The target is a tail assembly chaperone from an unclassified Caudoviricetes virus.

Target sequence: MASRFKDFGSPAADKTVPLTFRLYGEDFHAVPSIQGKTLMGLVAESSAEDPGESAKMVLGFFDKVLLAESLVRFNELIDSKDKIVPAETLAEIVGWLVEEYSGRPEEQRED

Starting nanobody, numbered sequentially like the target: DVQLQASGGGSVQAGGSLRLSCVASQNIDDFILLGWYRQVPGSQRERVALIVFGFTRYAGSVEGRFTISRDNAKNSIYLQMNNLKPEDSAVYYCRAINSESYWGQGTQVTVSS

Here is the predicted structure of the unmutated complex.
């Protein structure tokens, strides 16, 4: 009798090291791997051409990927009046995180 | 499977211009990051320009001279390169990221003095 069962295993179990970036001398830690649900949601929203939606995607990205302690500290930093984080810096950080989650640009291809 | 076809490279004198094109096999609206990268033999592939969530960013060495853009109707992204310098000589690769990362095959840009 054929089984109607498939074990999808533990596909990202070996990714345990958080991503880390530094901003104003402070380190911020993000999940080692982004959730597939989060990626699919971002892909679905990427067809939006509304600037307000783009800003919500940037800010919402940090909510989804920063570890709990880092998220609190990051929000304090970006809400501060003393240490300004420009919008283009936020976008640059998101770009780097997306690149790291999807695989870094290859240094040189090996044959 | 997503395929990217890069073109528009060539030889040009310093101070000249080139426009690179990259055609995707699916709607470029489906990607969260679109970008151009370049590589000189023996060096790491470096980011030149990107579009992420509608924001554009450029490497400092090309800011003000290069412009990344997209044409959704043609499933294409472009890199307009103005005031080219010999140090801009490299193979240029386009990249698109959704749940996976996809690369074009590269197009050679050679800028002579």
């Amino acid at each position: 009798m054929a089984s109607r069962f498939k074990d999808f295993g533990s596909p990202a179990a070996d990714k345990t090291v958080p991503l880390t970036f530094r901003l104003y001398g402070e380190d911020f830690h993000a999940v080692p791997s982004i959730q597939g649900k989060t990626l699919m949601g971002l892909v679905a929203e990427s067809s939006a051409e509304d600037p307000g939606e783009s800003a919500k995607m940037v800010l919402g990205f940090f909510d989804k990927v920063l570890l709990a302690e880092s998220l609190v500290r990051f929000n304090e930093l970006i809400d501060s009046k003393d240490k300004i984080v420009p919008a283009e810096t936020l976008a640059e950080i998101v770009g780097w995180l997306v690149e790291e989650y999807s695989g870094r640009p290859e240094e040189q291809r090996e044959d | 499977d997503v395929q990217l076809q890069a073109s528009g490279g060539g030889s040009v004198q310093a101070g000249g211009s080139l426009r690179l094109s990259c055609v995707a096999s699916q709607n470029i609206d489906d990607f969260i990051l679109l970008g151009w990268y370049r590589q000189v033999p023996g060096s790491q592939r470096e980011r030149v320009a990107l579009i992420v969530f509608g924001f554009t960013r450029y490497a400092g060495s090309v800011e003000g001279r290069f412009t990344i853009s997209r044409d959704n109707a043609k499933n294409s992204i472009y890199l307009q390169m103005n005031n080219l310098k010999p140090e801009d000589s490299a193979v240029y690769y386009c990249r698109a990221i959704n749940s996976e990362s996809y690369w074009g095959q590269g197009t050679q840009v050679t800028v002579s003095s």

All structures and binding effects here are model predictions, and experiments might show something different.

Q: What does F55G, in the binder's CDR2, do to the starting design?

A: Computed binding goes down sharply. The F55 ring rests against target S54, V58 and A91, whereas the glycine design cannot be placed reliably on the target. Removing the side chain probably leaves this largely nonpolar patch uncovered.

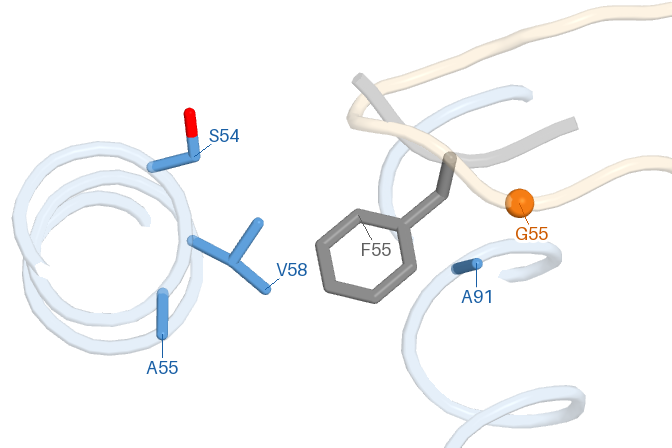
F55G near target S54, A55, V58 and A91, with the old side chain gray, the new one orange and target residues blue. Here and below, any dashes link polar atoms that lie close in one sampled model; the text follows the consensus of the predictions, so the two can differ.

Q: How does the starting design respond to D29S in CDR1?

A: The edit is predicted to be harmless but brings no gain, so it is not kept. Serine retains the backbone hydrogen bond with target S47 and removes a negative charge near target E49. It also loses the packing against S47 and a backbone hydrogen bond to target S46, so the effects may cancel.

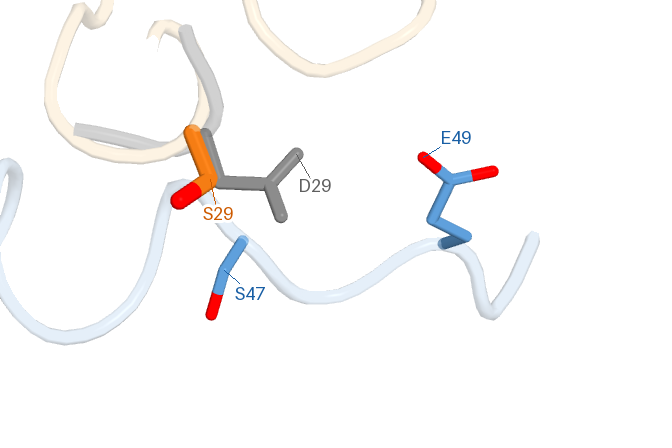
D29S beside target S47 and E49.

Q: What about D29E instead?

A: Computed binding stays about level, and the starting design remains the current lead. Glutamate keeps the like charge near target E49 and gives up the contacts with target S46 and S47. Those contacts seem to contribute little.

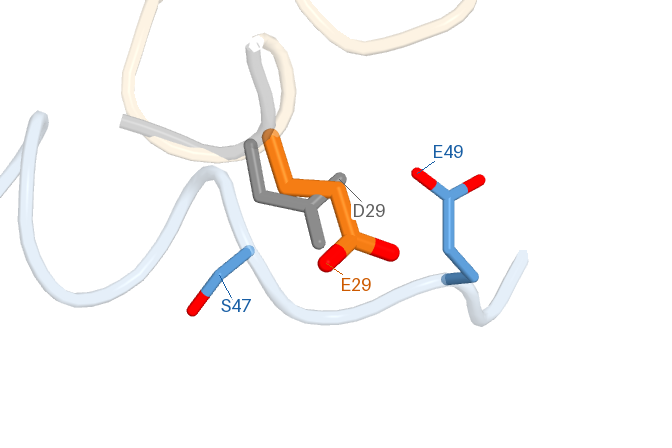
D29E beside target S47 and E49.

Q: What happens with L33N in CDR1 together with R95T in CDR3?

A: The design is predicted to bind more weakly. In the current lead, L33 touches target V98 and R95 hydrogen bonds to the backbone of target G103. The edited binder has no dependable modelled position. Losing either the hydrophobic leucine or arginine's reach and charge could be responsible.

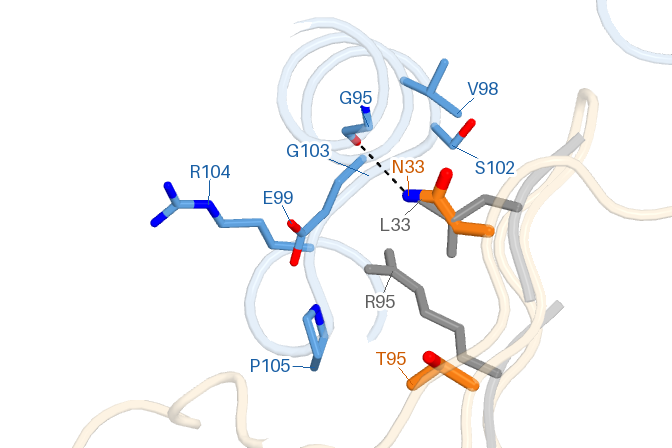
L33N and R95T near target V98, E99 and G103.

Q: How does V52I in CDR2 fare alongside S99G in CDR3?

A: Computed binding goes up, and this design becomes the current lead. V52 contacts target G95, while the larger isoleucine also reaches target A91, V94 and V98. Binder S99 only grazes target L39 and V43, whereas glycine makes a backbone hydrogen bond to target S102. Fuller nonpolar packing and a more flexible loop are both plausible causes, and their shares cannot be separated.

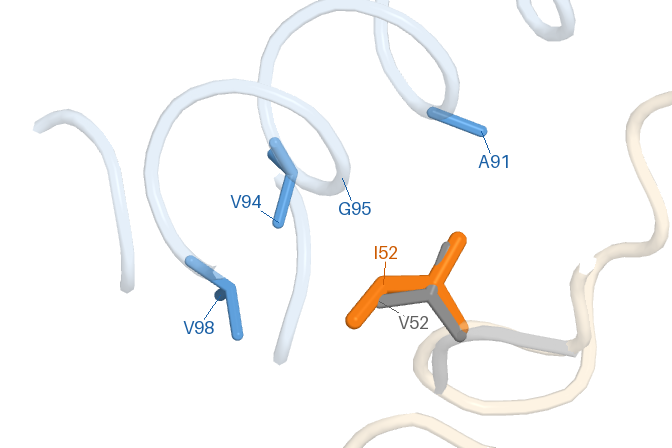
V52I among target A91, V94, G95 and V98.

Q: What follows from F31I in CDR1 plus F53Y in CDR2?

A: The pair is predicted to be harmful. Binder residue 31 only brushes target S46 in either form. F53 nestles among target L42, M57, V58, F61 and V94. Tyrosine keeps most of this, but trades packing against L42 for a hydrogen bond to its backbone and contact with S46. A hydroxyl may suit this hydrophobic pocket poorly, though F31I could also be the cause.

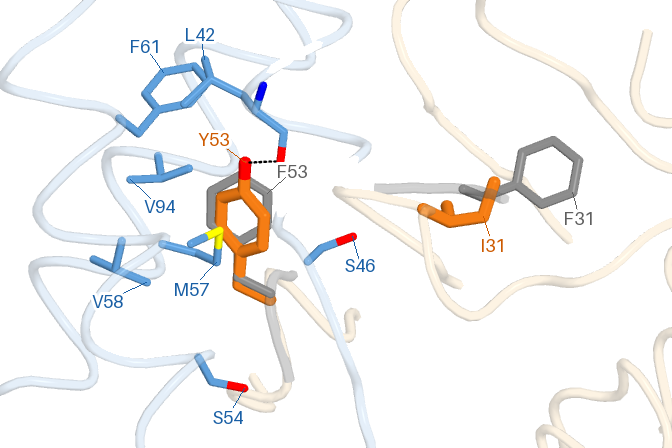
F53Y and F31I with target L42, S46, M57, V58, F61 and V94.

Q: What is the effect of F55Q?

A: This design is predicted to bind much more weakly. The ring's contacts with target S54, V58 and A91 give way to an uncertain binding arrangement. Glutamine has length but no broad aromatic face, which the patch appears to need.

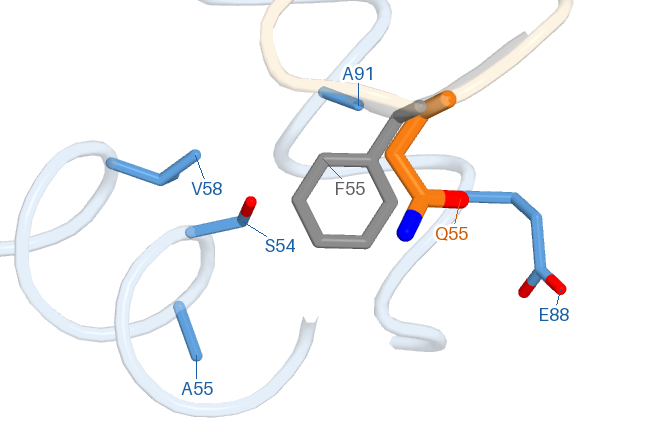
F55Q near target S54, V58 and A91.

Q: How does G54N, in the binder's CDR2, turn out?

A: Computed binding goes down. The glycine scarcely meets target S54, and asparagine forms a hydrogen bond to it. However, binder I52 loses target V98, binder F53 loses target F61, and binder G99 loses its bond to target S102. A side chain here may shift the loop and spoil its neighbours' fit.

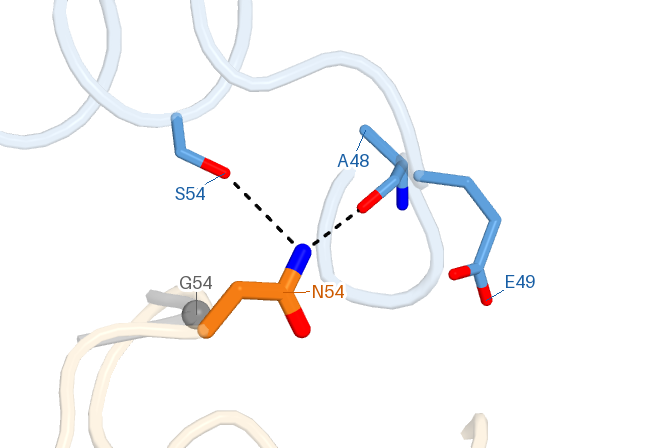
Binder edit G54N near target A48, E49 and S54.

Q: What does D29S do in the current lead, which carries V52I and S99G?

A: Predicted binding is again essentially unchanged, and D29 stays. Both residues make a backbone hydrogen bond to target S46, and serine adds contact with target S47. A backbone bond can survive a change of side chain, which may help explain the tolerance.

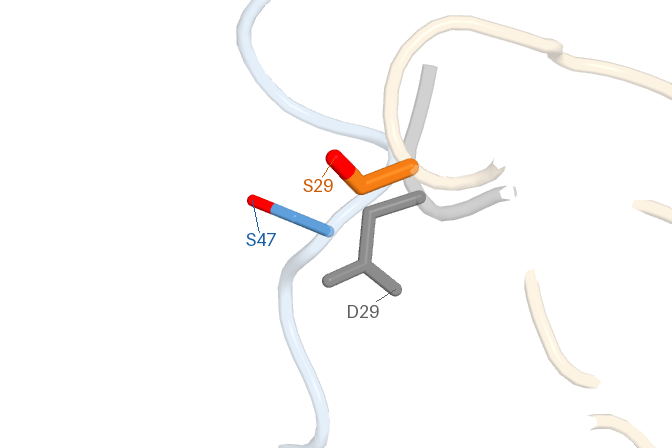
D29S beside target S47.

Q: What comes of F53I?

A: The edit is predicted to be very harmful. Isoleucine still touches target L42, M57 and V58 and keeps the backbone hydrogen bond to target S54, but it misses target F61 and V94. Binder L33 also loses target V98. Being hydrophobic seems insufficient here without the ring's size and shape.

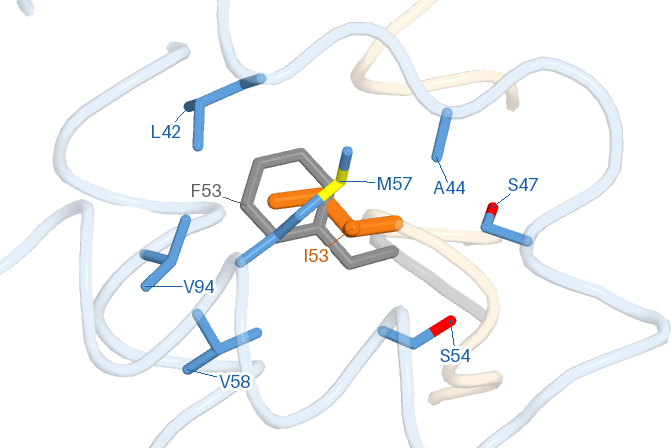
F53I among target L42, S54, M57, V58 and V94.

Q: How does the current lead take L33E?

A: Computed binding goes down steeply. Leucine lies against target V98, while the glutamate design has no trustworthy placement. The edit puts a negative charge by a nonpolar residue and close to target E99, so burial of that charge and repulsion are both likely costs.

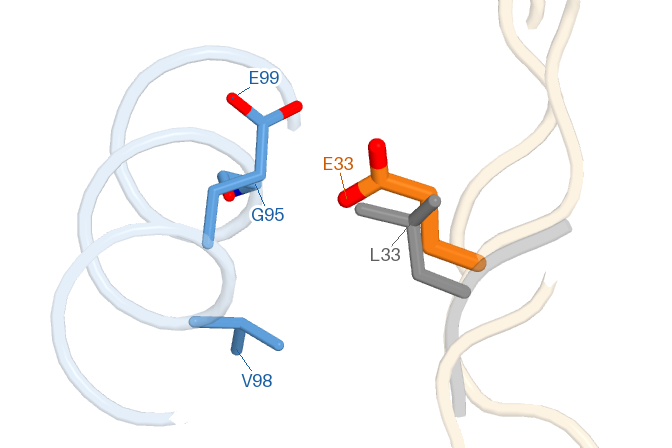
L33E near target G95, V98 and E99.

Q: What does R57Y in CDR2 do?

A: The design is predicted to bind more tightly and becomes the current lead. Arginine forms a salt bridge with target E92 and a hydrogen bond to the backbone of target E88. Tyrosine gives these up but still lies against target E88, A91 and E92. Elsewhere, binder R95 gains a salt bridge with target E99 and binder I97 gains contact with it, while binder I52 loses target V94 and G95. A ring along the helix and closer engagement of E99 may outweigh the losses.

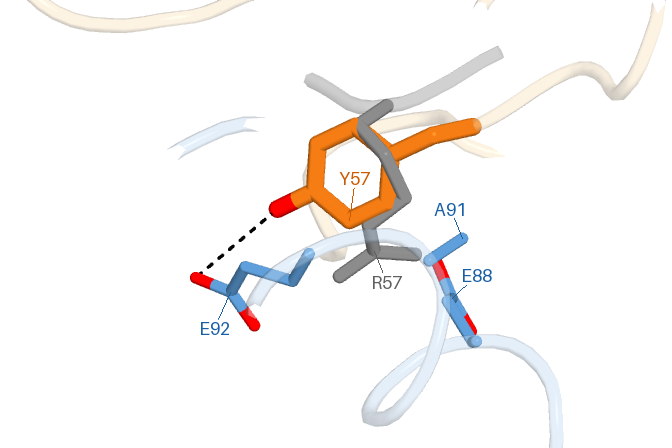
R57Y beside target E88, A91 and E92.

Q: What happens when the binder takes G54H?

A: Computed binding goes down by a wide margin. Glycine makes only glancing contact with target A48 and S54, while histidine presses against both and hydrogen bonds to the A48 backbone. Meanwhile, binder Y57 loses target E88 and binder R95 loses packing against target E99. As with asparagine, new local contacts seem to cost a good fit elsewhere.

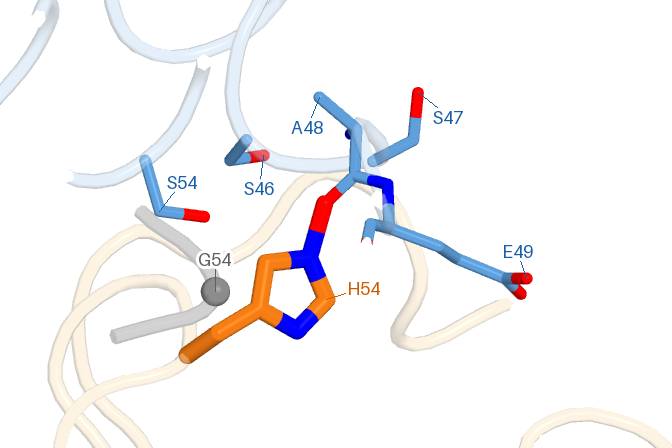
Binder edit G54H near target A48 and S54.

Q: How do I32V in CDR1 and E100H in CDR3 fare together?

A: They are predicted to be harmful. I32 spans target L42, V43 and V98, but the shorter valine misses V98. Binder residue 100 hardly touches target S102 before or after, and binder R95 loses packing against target E99. The reduced hydrophobic contact is a plausible cause, though neither edit is tested alone.

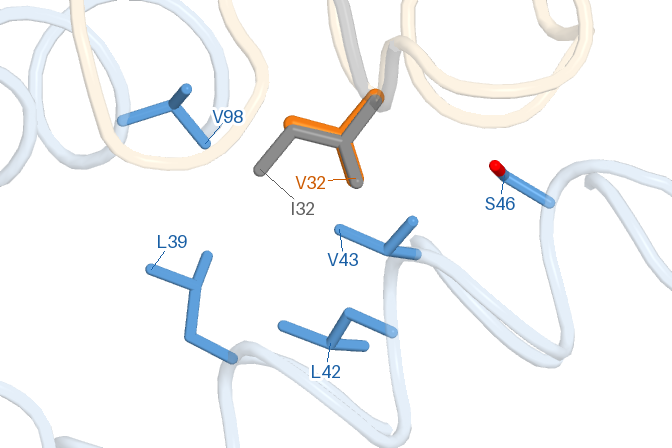
I32V near target L42, V43 and V98.

Q: What about N98L with S101Q, both in CDR3?

A: This design is predicted to bind more weakly. Binder N98 skims target L39 and V43, and leucine makes firmer contact with V43. Binder S101 brushes target S102, while glutamine extends faintly along target S102 to P105. These contacts do not explain the decline.

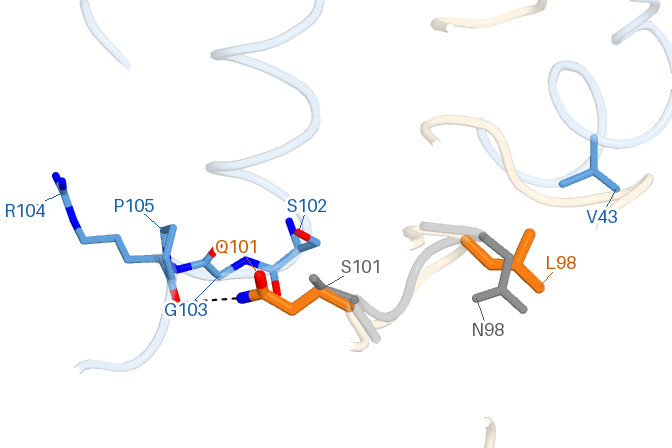
S101Q and N98L near target V43 and S102 to P105.

Q: What is the effect of R95D?

A: Computed binding goes down greatly. Arginine lies along target E99 and forms a salt bridge with it. Aspartate holds no lasting contact with the target, and binder F55 loses target A91. A short, negative side chain cannot pair with E99 and may repel it.

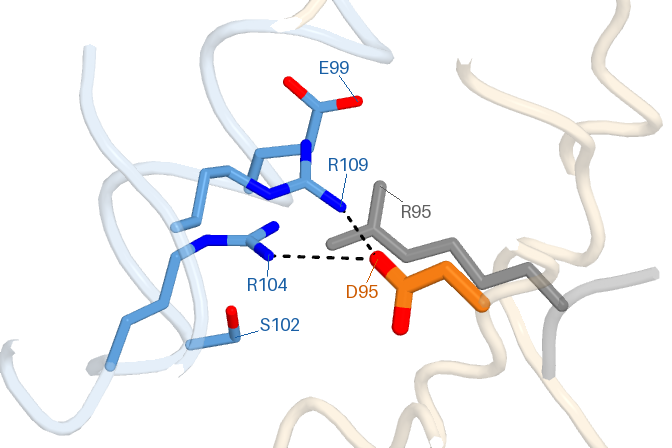
R95D near target E99, S102, R104 and R109.

Q: How does L33Y turn out?

A: The edit is predicted to be harmful. Tyrosine keeps leucine's contact with target V98, adds target G95 and E99, and hydrogen bonds to E99. Yet binder R95 loses its salt bridge to E99, binder Y37 loses packing against it, and binder Y57 loses target E88. The bulky ring may displace more useful partners.

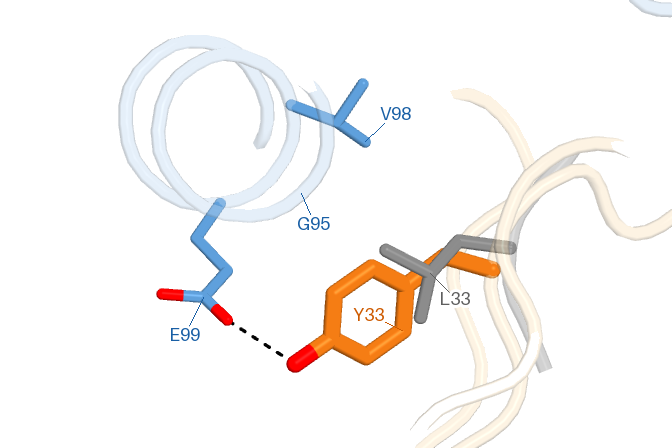
L33Y beside target G95, V98 and E99.

Q: What does F31Q do?

A: The design is predicted to bind far more weakly. F31 only grazes target S46, and glutamine makes no stable target contact. Binder I52 loses target A91, and binder R95 loses packing against target E99. Direct contacts do not account for so large a drop, so the ring may support the shape of CDR1.

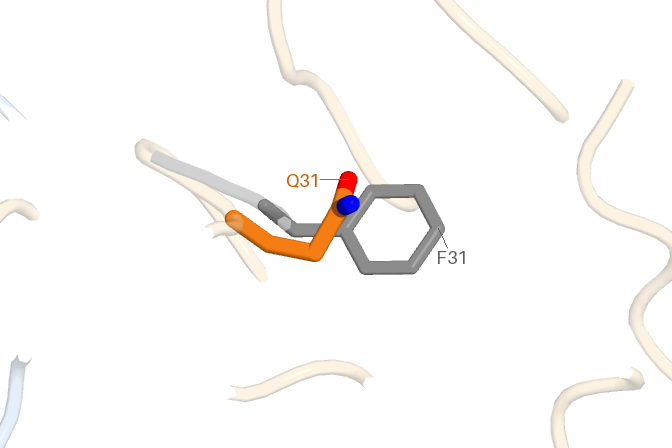
F31Q, with no target residue close enough to be drawn.

Q: What follows from F55Y?

A: Computed binding goes up, and the edit is kept. Both rings cover target S54, A55, V58 and A91, so the contacts do not explain the gain. Tyrosine preserves the aromatic face that glycine and glutamine lack, and its hydroxyl may suit a partly exposed site.

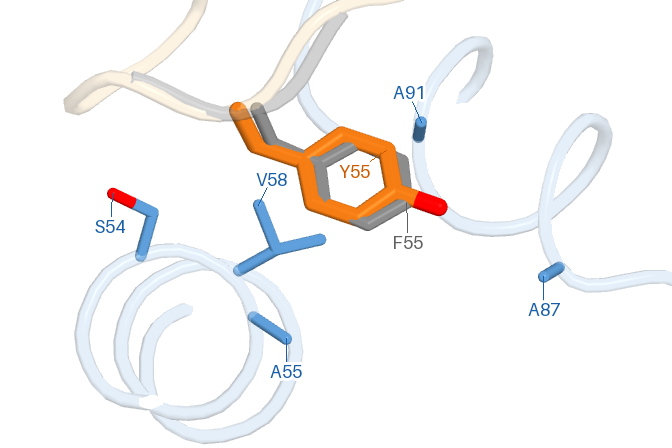
F55Y near target S54, A55, V58, A87 and A91.

The best design overall carries V52I, F55Y, R57Y and S99G. It has a confidently modelled interface and is predicted to bind much more tightly than the start.

Final sequence: DVQLQASGGGSVQAGGSLRLSCVASQNIDDFILLGWYRQVPGSQRERVALIIFGYTYYAGSVEGRFTISRDNAKNSIYLQMNNLKPEDSAVYYCRAINGESYWGQGTQVTVSS

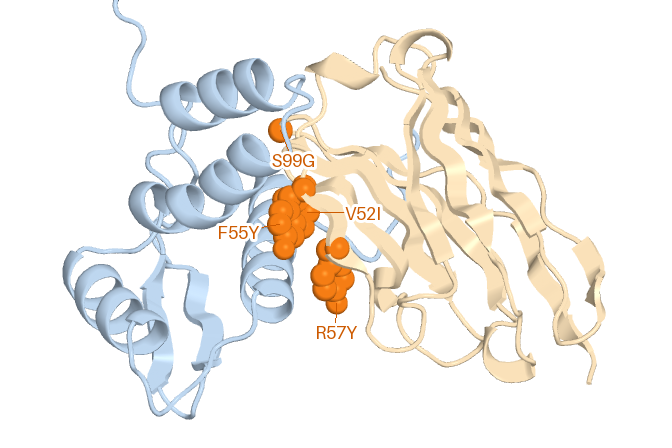
The whole final complex, with the target pale blue, the binder pale orange and side chains that differ from the start as orange spheres.

The predictions favor a binder that covers this target's hydrophobic helical surface with well-fitted side chains. Binder F53 fills the pocket of target L42, M57, V58, F61, V94 and V98. Position 55 needs an aromatic ring, preferably tyrosine, over target V58 and A91, and tyrosine does better than arginine at 57, beside target A91 and E92. Aliphatic binder residues I32, L33 and I97 gather around target V98. Binder I52 and G99 are favored as a pair, though neither is a prominent contact in the final complex.

On the polar side, the predictions favor a long, positive side chain at binder position 95 to pair with target E99. Framework residues of the binder add to this: Y37 hydrogen bonds to E99, R47 forms salt bridges with target E92 and E99, and W103 meets target E107 and Q108.

Binder position 29 tolerates serine or glutamate, while G54 and F31 are best retained despite their faint contacts. The predictions argue against losing the rings at binder positions 53 and 55, placing negative charge at 33 or 95, and adding bulk at 33 or 54, even when it brings a new hydrogen bond.